# Side-chain changes in a minibinder against the plant protein F9H3-4

The target was F9H3-4, a protein from a plant of the order Zingiberales, and the sequence used may represent just one of its domains. The binding site combined helices, strands and loops, with both hydrophobic and acidic side chains.

Target sequence: MVGNWRNHSNLRSFLSRTTPAVPVYTLPKTGSQDLYWQPILQSKVEYFNLVDLWDQYSEWSAYGLGVPIILDNCDSVVQYYVPFLSAIQIYSSKSHALMSSTLEDNERESFSDDSESEKLSRSSDAVSDDSLSDQEVSLSTRHLLGQLYLHYIEYGSPYGRIPLVDKVNELAQMYPGLRTLRNVDISPASWMSVAWYPIYHIPSSRNVKDLSACFLTYHIMSASFRENIVPEEMVEESCSTNVSNVMQKKEGDNSISLLPFGLATYKLQGGLWMNHGIADSELMSTLYNAAHCRLKQLGVEHHDFDFFTTH

Starting binder, a helical protein of 65 residues: QEHLSPEQLEIILRAVMKDIREARLNASSEEDYKEGFRRVLSAYAEEYQNPDVSDMLEQIKENLL

Backbone model:
């Protein structure tokens, strides 16, 4: 509990180990001119492919992810977690092209009404709040929001879920954009949530009840807005003061870590997981509030968030 | 009682998780999956007949089934 362990926290270790890191590529100037959310003229545009994000979860989905945990007696164990896709919401500026690419023979009836997607966007703009500040945020958000491509909320108990990569592969049969989209093709309002459930800890030890914690992490998937430019809907009065820090370049400089902007927990035993000497209570509150506020701002009822925070 | 090393337990855990995943991918229904899950656990319990493995399988069942 003293010395270098003063800066250690099992919570921070968990968040670090469960953060995906994706390869990064650079667009030529010509290719970047078609991007709806292009941040700055003449800047290099760095991007990643969503398929590479799912590849980061592939090993963890198949075998679990081991997270080192320091126990109260300074011994350590490795707790293995399995990730489940808890929610994903993708907005795209290329909705017409994506709808065309998702249309095999049997889907054309659903997508003959491209105007309904535009009507929904126009209806959203027409439904203005009474408050001026709400109206200003709502209008800015709707301009940057794009068109809804995919909305998925998991409602099943963990007992019936399939691991994250397998759920993504299942969804990709109807939404091939999950494999073909880049983070620059989607709105900064696009997000996903991962539910992490414990499997088993090694070495084996009985009655370590504190290891039963479950975690719900929240990630933004648009990297181009996170490096040097804060999206308009994420100004200082937004729900996160550190949005620009939720994606970090790795030391090898060919990858970006997608740090969670939000967190909810279930069965968390604070004594094991939190180091109050490095403000883990404030970190937890910040991550909780950011997740809650984001869900509220987007009007999303996230089943796992409600379950984790009320049980 | 023969205690397994952490390395041996990790090898077994990875094998169990692989077989559970295959049961999920091959299932035609939720109930079919749950039965496949239980069959995987039973097969490993019978093969190893080891307290460390039995504890692992029970915790996996409690956490994921």
């Amino acid at each position: 509990m003293v010395g270098n362990w003063r800066n250690h926290s099992n919570l921070r270790s968990f968040l670090s180990r469960t953060t995906p890191a994706v390869p990064v590529y650079t667009l030529p100037k010509t290719g970047s001119q078609d991007l709806y959310w292009q941040p700055i003229l003449q800047s290099k545009v760095e991007y990643f492919n969503l398929v590479d994000l799912w590849d980061q979860y592939s090993e963890w989905s198949a075998y679990g992810l081991g997270v080192p945990i320091i126990l109260d007696n300074c011994d350590s164990v490795v707790q293995y977690y399995v990730p489940f896709l808890s929610a994903i919401q993708i907005y795209s500026s290329k909705s017409h092209a994506l709808m065309s690419s998702t249309l095999e023979d049997n889907e054309r009836e659903s997508f003959s009404d491209d105007s309904e997607s535009e009507k929904l966007s126009r209806s959203s703009d027409a439904v203005s709040d009474d408050s001026l500040s709400d109206q200003e945020v709502s209008l800015s958000t709707r301009h940057l929001l794009g068109q809804l491509y995919l909305h998925y909320i998991e409602y099943g108990s963990p007992y019936g879920r399939i691991p994250l990569v397998d759920k993504v592969n299942e969804l990709a049969q109807m939404y091939p954009g999950l494999r073909t989209l880049r983070n620059v093709d989607i709105s900064p309002a696009s997000w996903m949530s991962v539910a992490w459930y414990p499997i088993y800890h090694i070495p084996s030890s009985r009655n370590v009840k504190d290891l039963s914690a479950c975690f719900l992490t929240y990630h933004i998937m648009s990297a181009s807005f996170r490096e040097n430019i804060v999206p308009e809907e994420m100004v200082e009065e937004s729900c996160s003061t550190n949005v620009s820090n939720v994606m970090q370049k790795k030391e090898g400089d060919n990858s970006i870590s997608l740090l969670p902007f939000g967190l909810a927990t279930y069965k968390l035993q604070g004594g094991l997981w939190m180091n109050h000497g490095i403000a883990d209570s404030e970190l937890m509150s910040t991550l909780y509030n950011a997740a809650h506020c984001r869900l509220k701002q987007l009007g999303v009822e996230h089943h796992d968030f409600d379950f984790f925070t009320t049980h | 009682q023969e205690h397994l090393s952490p390395e041996q337990l990790e090898i077994i855990l990875r094998a169990v998780m692989k077989d559970i995943r295959e049961a999920r991918l091959n299932a035609s229904s939720e109930e079919d999956y749950k039965e496949g899950f239980r069959r995987v656990l039973s097969a490993y319990a019978e093969e190893y007949q080891n307290p460390d493995v039995s504890d692992m399988l029970e915790q996996i069942k409690e956490n994921l089934l």

All structures and binding outcomes here were computed, not measured. Each mutant was compared with the parent, meaning the best design up to that point.

## 1. E10F + L64M

This mutant ranked far lower than the starting design. In helix 1, binder Glu10 had hydrogen-bonded to target Tyr80 and rested against it. Phenylalanine cannot make that bond, and its ring lay against target Tyr63 instead. In helix 3, Met64 only grazed the target, as Leu64 had. The lost bond may have mattered, but neither substitution was tested alone.

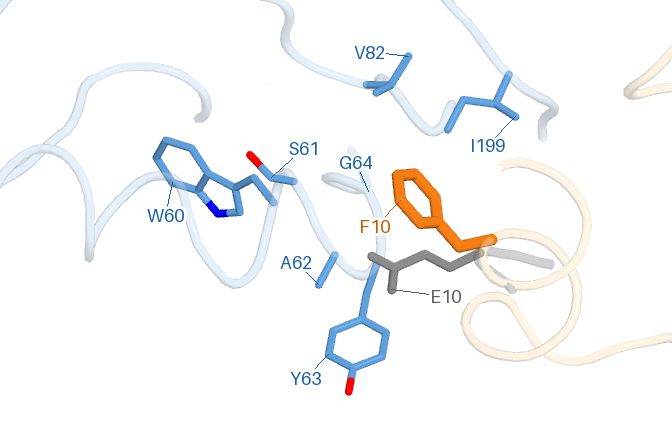
E10F near target Tyr63, Val82 and Ile199, with the old side chain (overlaid on the new pose) in gray, the new one in orange and target residues in blue. Throughout, dashed lines are the polar contacts of just the one model drawn; the discussion ignores those that don't recur across predictions.

## 2. R24Q + N63L

Together, these substitutions were expected to hurt badly. Binder Gln24, in helix 1, kept arginine's contact with target Ile162 and added a hydrogen bond to the backbone of Arg161, but carried no charge. In helix 3, Leu63 packed against target Tyr197 and Ile199, without the hydrogen bond Asn63 had made to the Ile199 backbone. Either loss could have contributed.

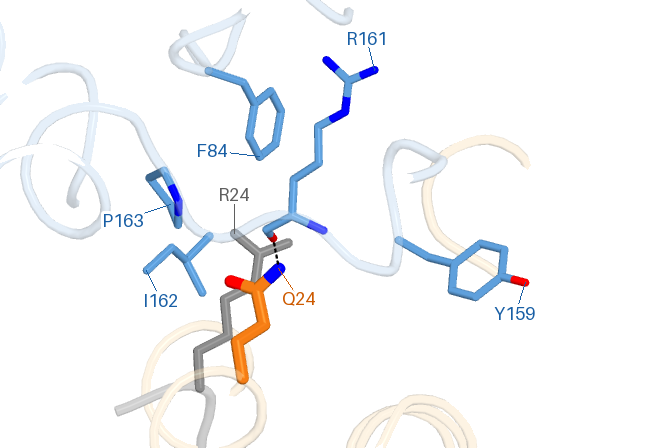
R24Q beside target Arg161, Ile162 and Pro163.

## 3. R14Y + R21K

The ranking fell steeply with this helix 1 pair. Binder Arg14 had formed a salt bridge with target Glu59 while lying against Tyr63. Tyrosine kept the Tyr63 contact and added Ala62, but gave up the bridge. Binder Lys21 preserved arginine's salt bridge to target Asp166, so the missing charge at 14 was the likelier, though unproven, cause.

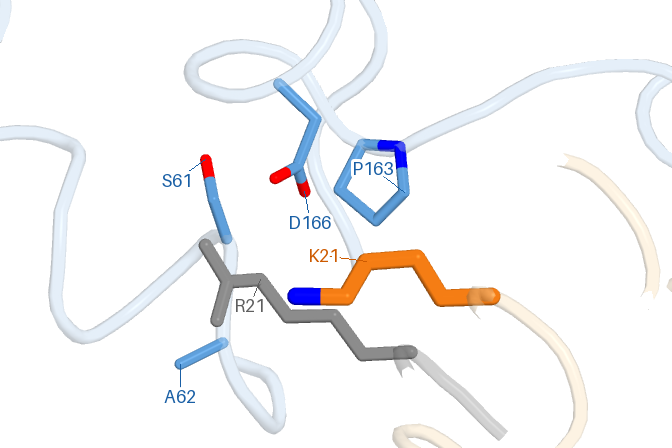
R21K with target Ala62, Pro163 and Asp166.

## 4. L9F

L9F ranked far below the parent. Binder Leu9, in helix 1, had packed against target Ile202, and phenylalanine reached both Ile202 and Tyr200. Elsewhere, binder Gln59 gained a hydrogen bond to the backbone of target His201, while binder Glu10 stopped packing against Tyr80. The larger ring may have disturbed the fit of the helix, although the contacts did not clearly explain so large a drop.

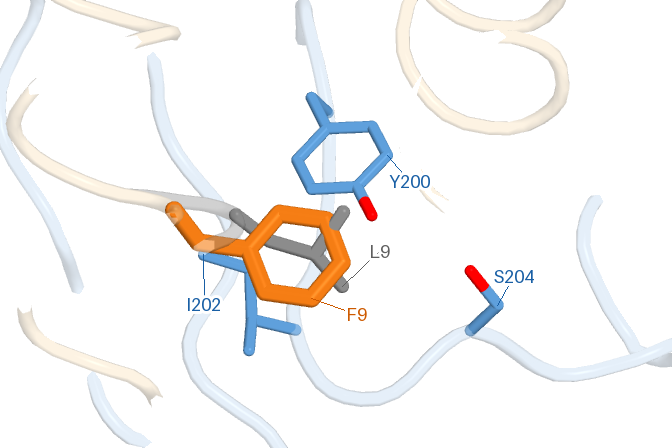
L9F next to target Tyr200, Ile202 and Ser204.

## 5. I60F

A phenylalanine at 60 was expected to hurt. This helix 3 position had touched target Ile199, and the ring extended that contact to Tyr200. Binder Gln59 again bonded to the target's His201 backbone. Additional contacts did not make a better design, perhaps because a rigid aromatic group suited the space less well than a smaller aliphatic one.

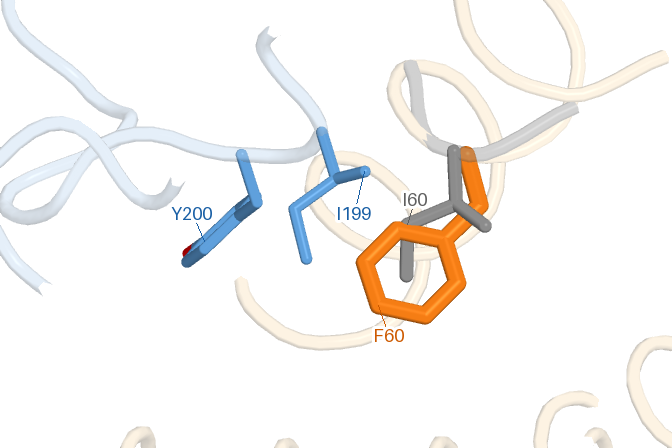
I60F against target Ile199 and Tyr200.

## 6. M17L + R21I

This double mutant ranked much lower. In the middle of helix 1, binder Met17 had reached target Ile199, whereas the shorter leucine settled against Tyr63. Binder Ile21 packed against target Ala62 and Pro163 but could not replace arginine's salt bridge to Asp166. A new hydrogen bond from binder Gln59 to target Ser204 apparently did not compensate, and the two losses could not be separated.

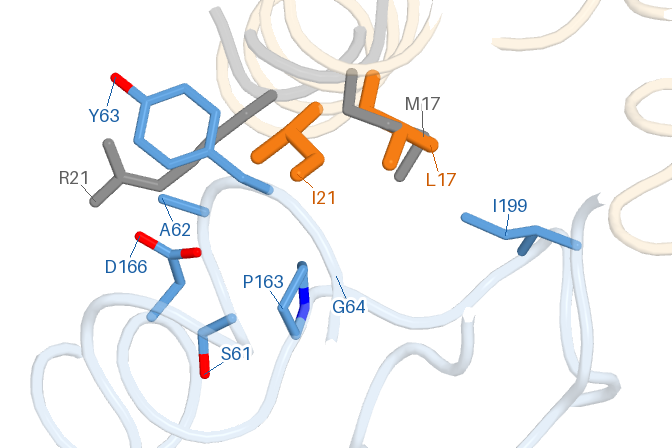
M17L and R21I among target Ala62, Tyr63, Pro163, Asp166 and Ile199.

## 7. L9N

Asparagine at 9 ranked lower than leucine. It still touched target Ile202 and gained a hydrogen bond to Tyr200, but a small polar amide is a poor partner for isoleucine. Taken with L9F, this suggested that the position needed a hydrophobic side chain of moderate size.

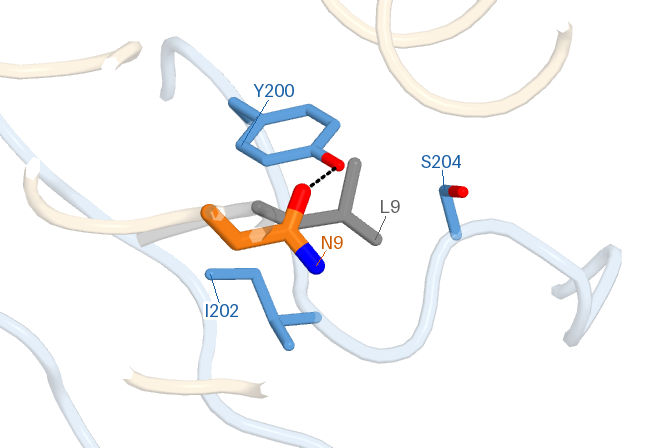
L9N near target Tyr200, Ile202 and Ser204.

## 8. E47K

Reversing this charge left the ranking essentially unchanged. Binder residue 47, in helix 2, made no lasting contact with the target as either glutamate or lysine, which probably explained the indifference. The starting design remained the parent.

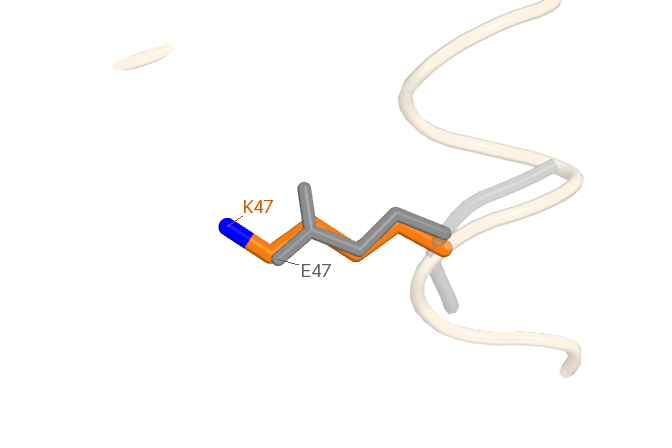
E47K, with no target residue close enough to be drawn.

## 9. L13Q + N63Q

These two glutamines were expected to hurt severely. In helix 1, binder Leu13 had packed against target Tyr80, while Gln13 touched Tyr200 and hydrogen-bonded to the backbone of target Tyr63. Binder Gln63, one carbon longer than asparagine, stayed against target Pro198 and Ile199 but missed the backbone hydrogen bond. Binder Glu10 also lost its Tyr80 packing, and Gln59 gained contacts with target His201. Polarity among the tyrosines and a misplaced amide were both plausible costs.

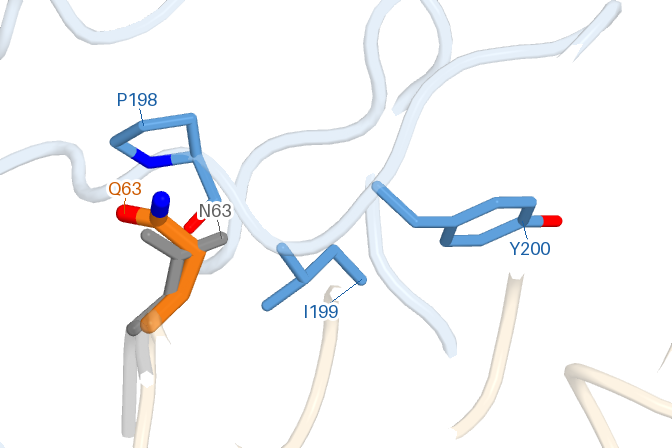
N63Q alongside target Pro198, Ile199 and Tyr200.

## 10. L13F

L13F ranked higher and became the new parent. Where binder Leu13 had packed only against target Tyr80, phenylalanine also reached Ile199 and Tyr200. The ring probably filled a hydrophobic, aromatic-lined space that leucine had left partly empty.

Binder Leu25 drew back from target Asp166, and Gln59 bonded to the His201 backbone. That bond had also appeared in lower-ranked mutants, so it was unlikely to explain the gain by itself.

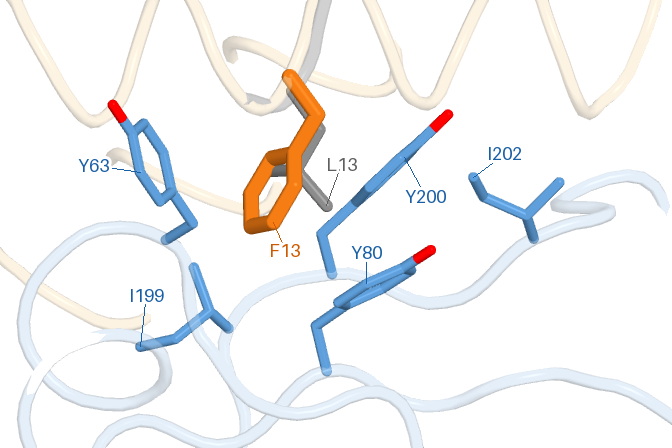
L13F among target Tyr63, Tyr80, Ile199, Tyr200 and Ile202.

## 11. E30K

Added to the L13F parent, E30K was expected neither to help nor to hurt. Binder Glu30, in helix 2, had only brushed target Gly160, and lysine made no persistent contact. The parent was retained.

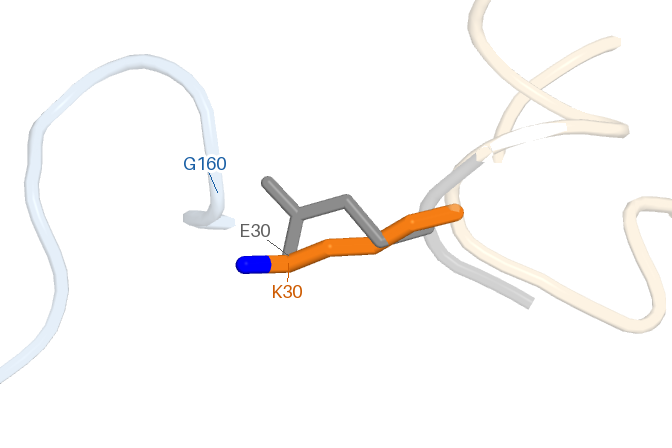
E30K near target Gly160.

## 12. E30K + I60L

This pair ranked above the parent, and both substitutions were carried forward. Binder Lys30 merely skimmed target Gly160. Ile60 made only marginal contact with target Ile199 in the L13F parent, whereas Leu60 packed against it. Binder Pro6, meanwhile, lost its contact with target Ile202.

Since E30K alone had made no difference, I60L probably supplied the gain. Leucine branches one carbon farther from the backbone than isoleucine, which may have improved the fit without phenylalanine's bulk. It also favors helices more strongly.

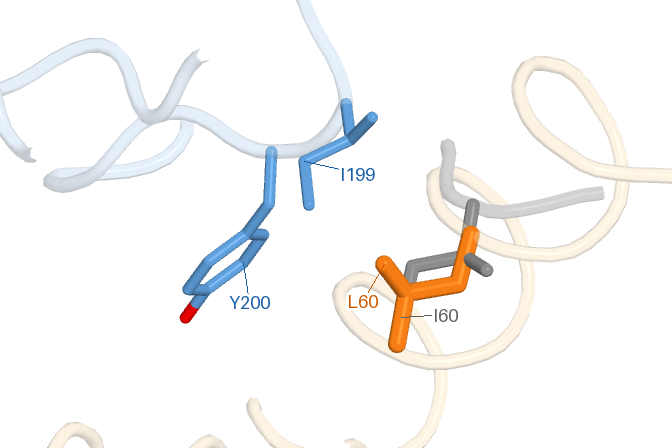
I60L beside target Ile199 and Tyr200.

## 13. L25H + S54D

The mutant ranked about level with its parent and was not kept. Binder Leu25, in helix 1, had been at the fringe of target Asp166, and histidine made no regular contact. Position 54, in helix 3, engaged the target as neither serine nor aspartate. Binder Arg24 lost a salt bridge that it made to Asp166 in the parent, so that bridge appeared dispensable.

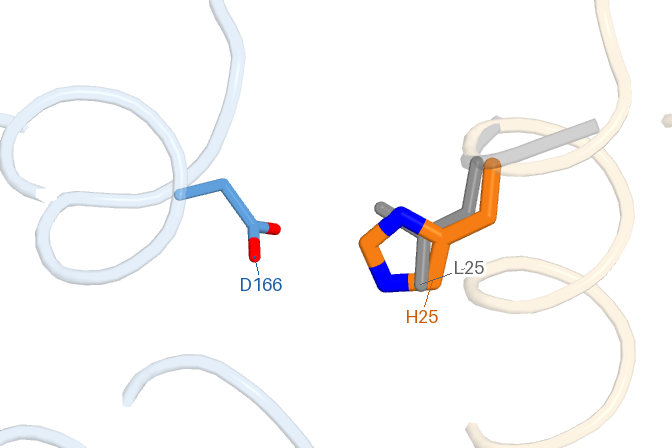
L25H near target Asp166.

## 14. N63Y

Tyrosine at binder position 63 was expected to hurt. It packed against target Pro198 and Ile199 but lacked asparagine's hydrogen bond to the Ile199 backbone. Leucine and glutamine had lost the same bond in double mutants. This single substitution gave cleaner evidence that asparagine's short, well-placed amide mattered.

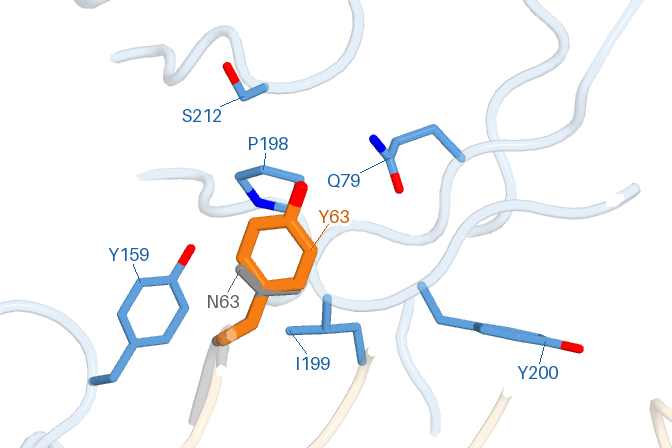
Binder N63Y with target Tyr159, Pro198, Ile199 and Tyr200.

## 15. Y44H + E58R

No real shift in rank followed these substitutions. Binder positions 44, in helix 2, and 58, in helix 3, had no consistent target contact before or after, so their new chemistry presumably had little to act on. The parent stayed in place.

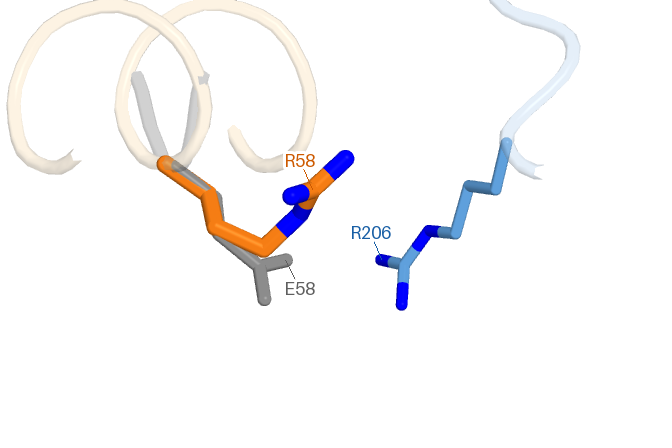
E58R in the vicinity of target Arg206.

## 16. I11T

I11T ranked much the same as the parent and was not adopted. Although binder position 11 belonged to helix 1, neither isoleucine nor the smaller, polar threonine held a contact with the target.

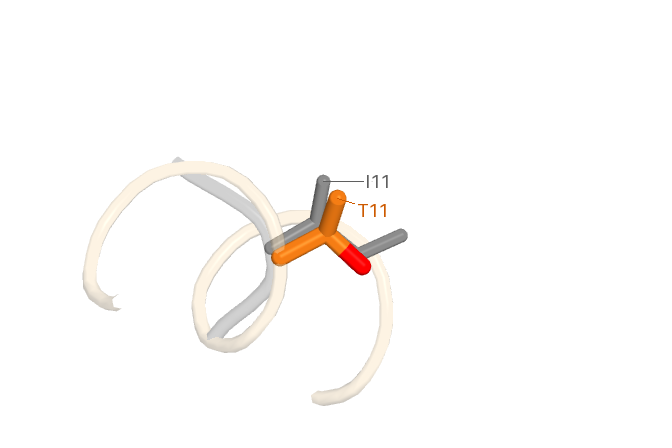
I11T, with no target residue near enough to show.

## What the predictions favored

The best design was mutant 12, carrying L13F + E30K + I60L. It ranked far higher than the start, and its interface was predicted with confidence.

Final sequence: QEHLSPEQLEIIFRAVMKDIREARLNASSKEDYKEGFRRVLSAYAEEYQNPDVSDMLEQLKENLL

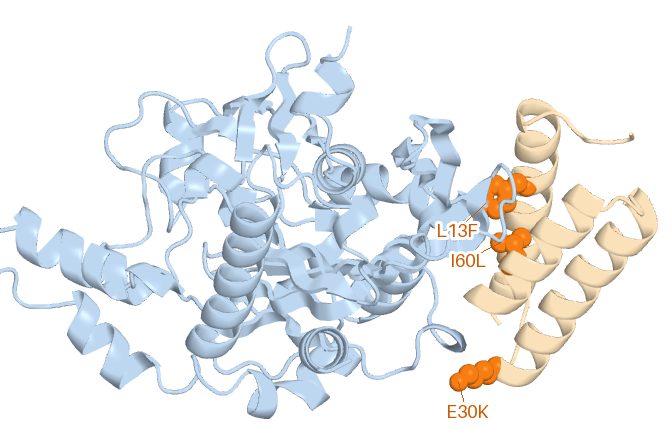
The final complex, with the target in pale blue, the binder in pale orange and the side chains changed from the start as orange spheres.

Helices 1 and 3 carried the interface. Against the target's hydrophobic patch of Tyr80, Ile199, Tyr200 and Ile202, the predictions favored phenylalanine at binder position 13 and leucine at 9 and 60. Binder Met17, Met56 and Leu64 completed that packing.

The favored design also paired binder Arg14 with target Glu59, and Arg21 and Arg24 with Asp166, although the evidence for these charges came only from double mutants. Binder Asn63 bonded to the target's Ile199 backbone and outranked every replacement tried. Binder Asp55 and Gln59 bonded to target Ser204 and His201, respectively, but were never varied.

Peripheral binder positions 11, 25, 30, 44, 47, 54 and 58 tolerated the changes tried. The predictions argued against phenylalanine at 9 or 60, a polar residue at 9, replacing Asn63 and, more tentatively, putting glutamine at 13 or removing the charge at 10, 14 or 21.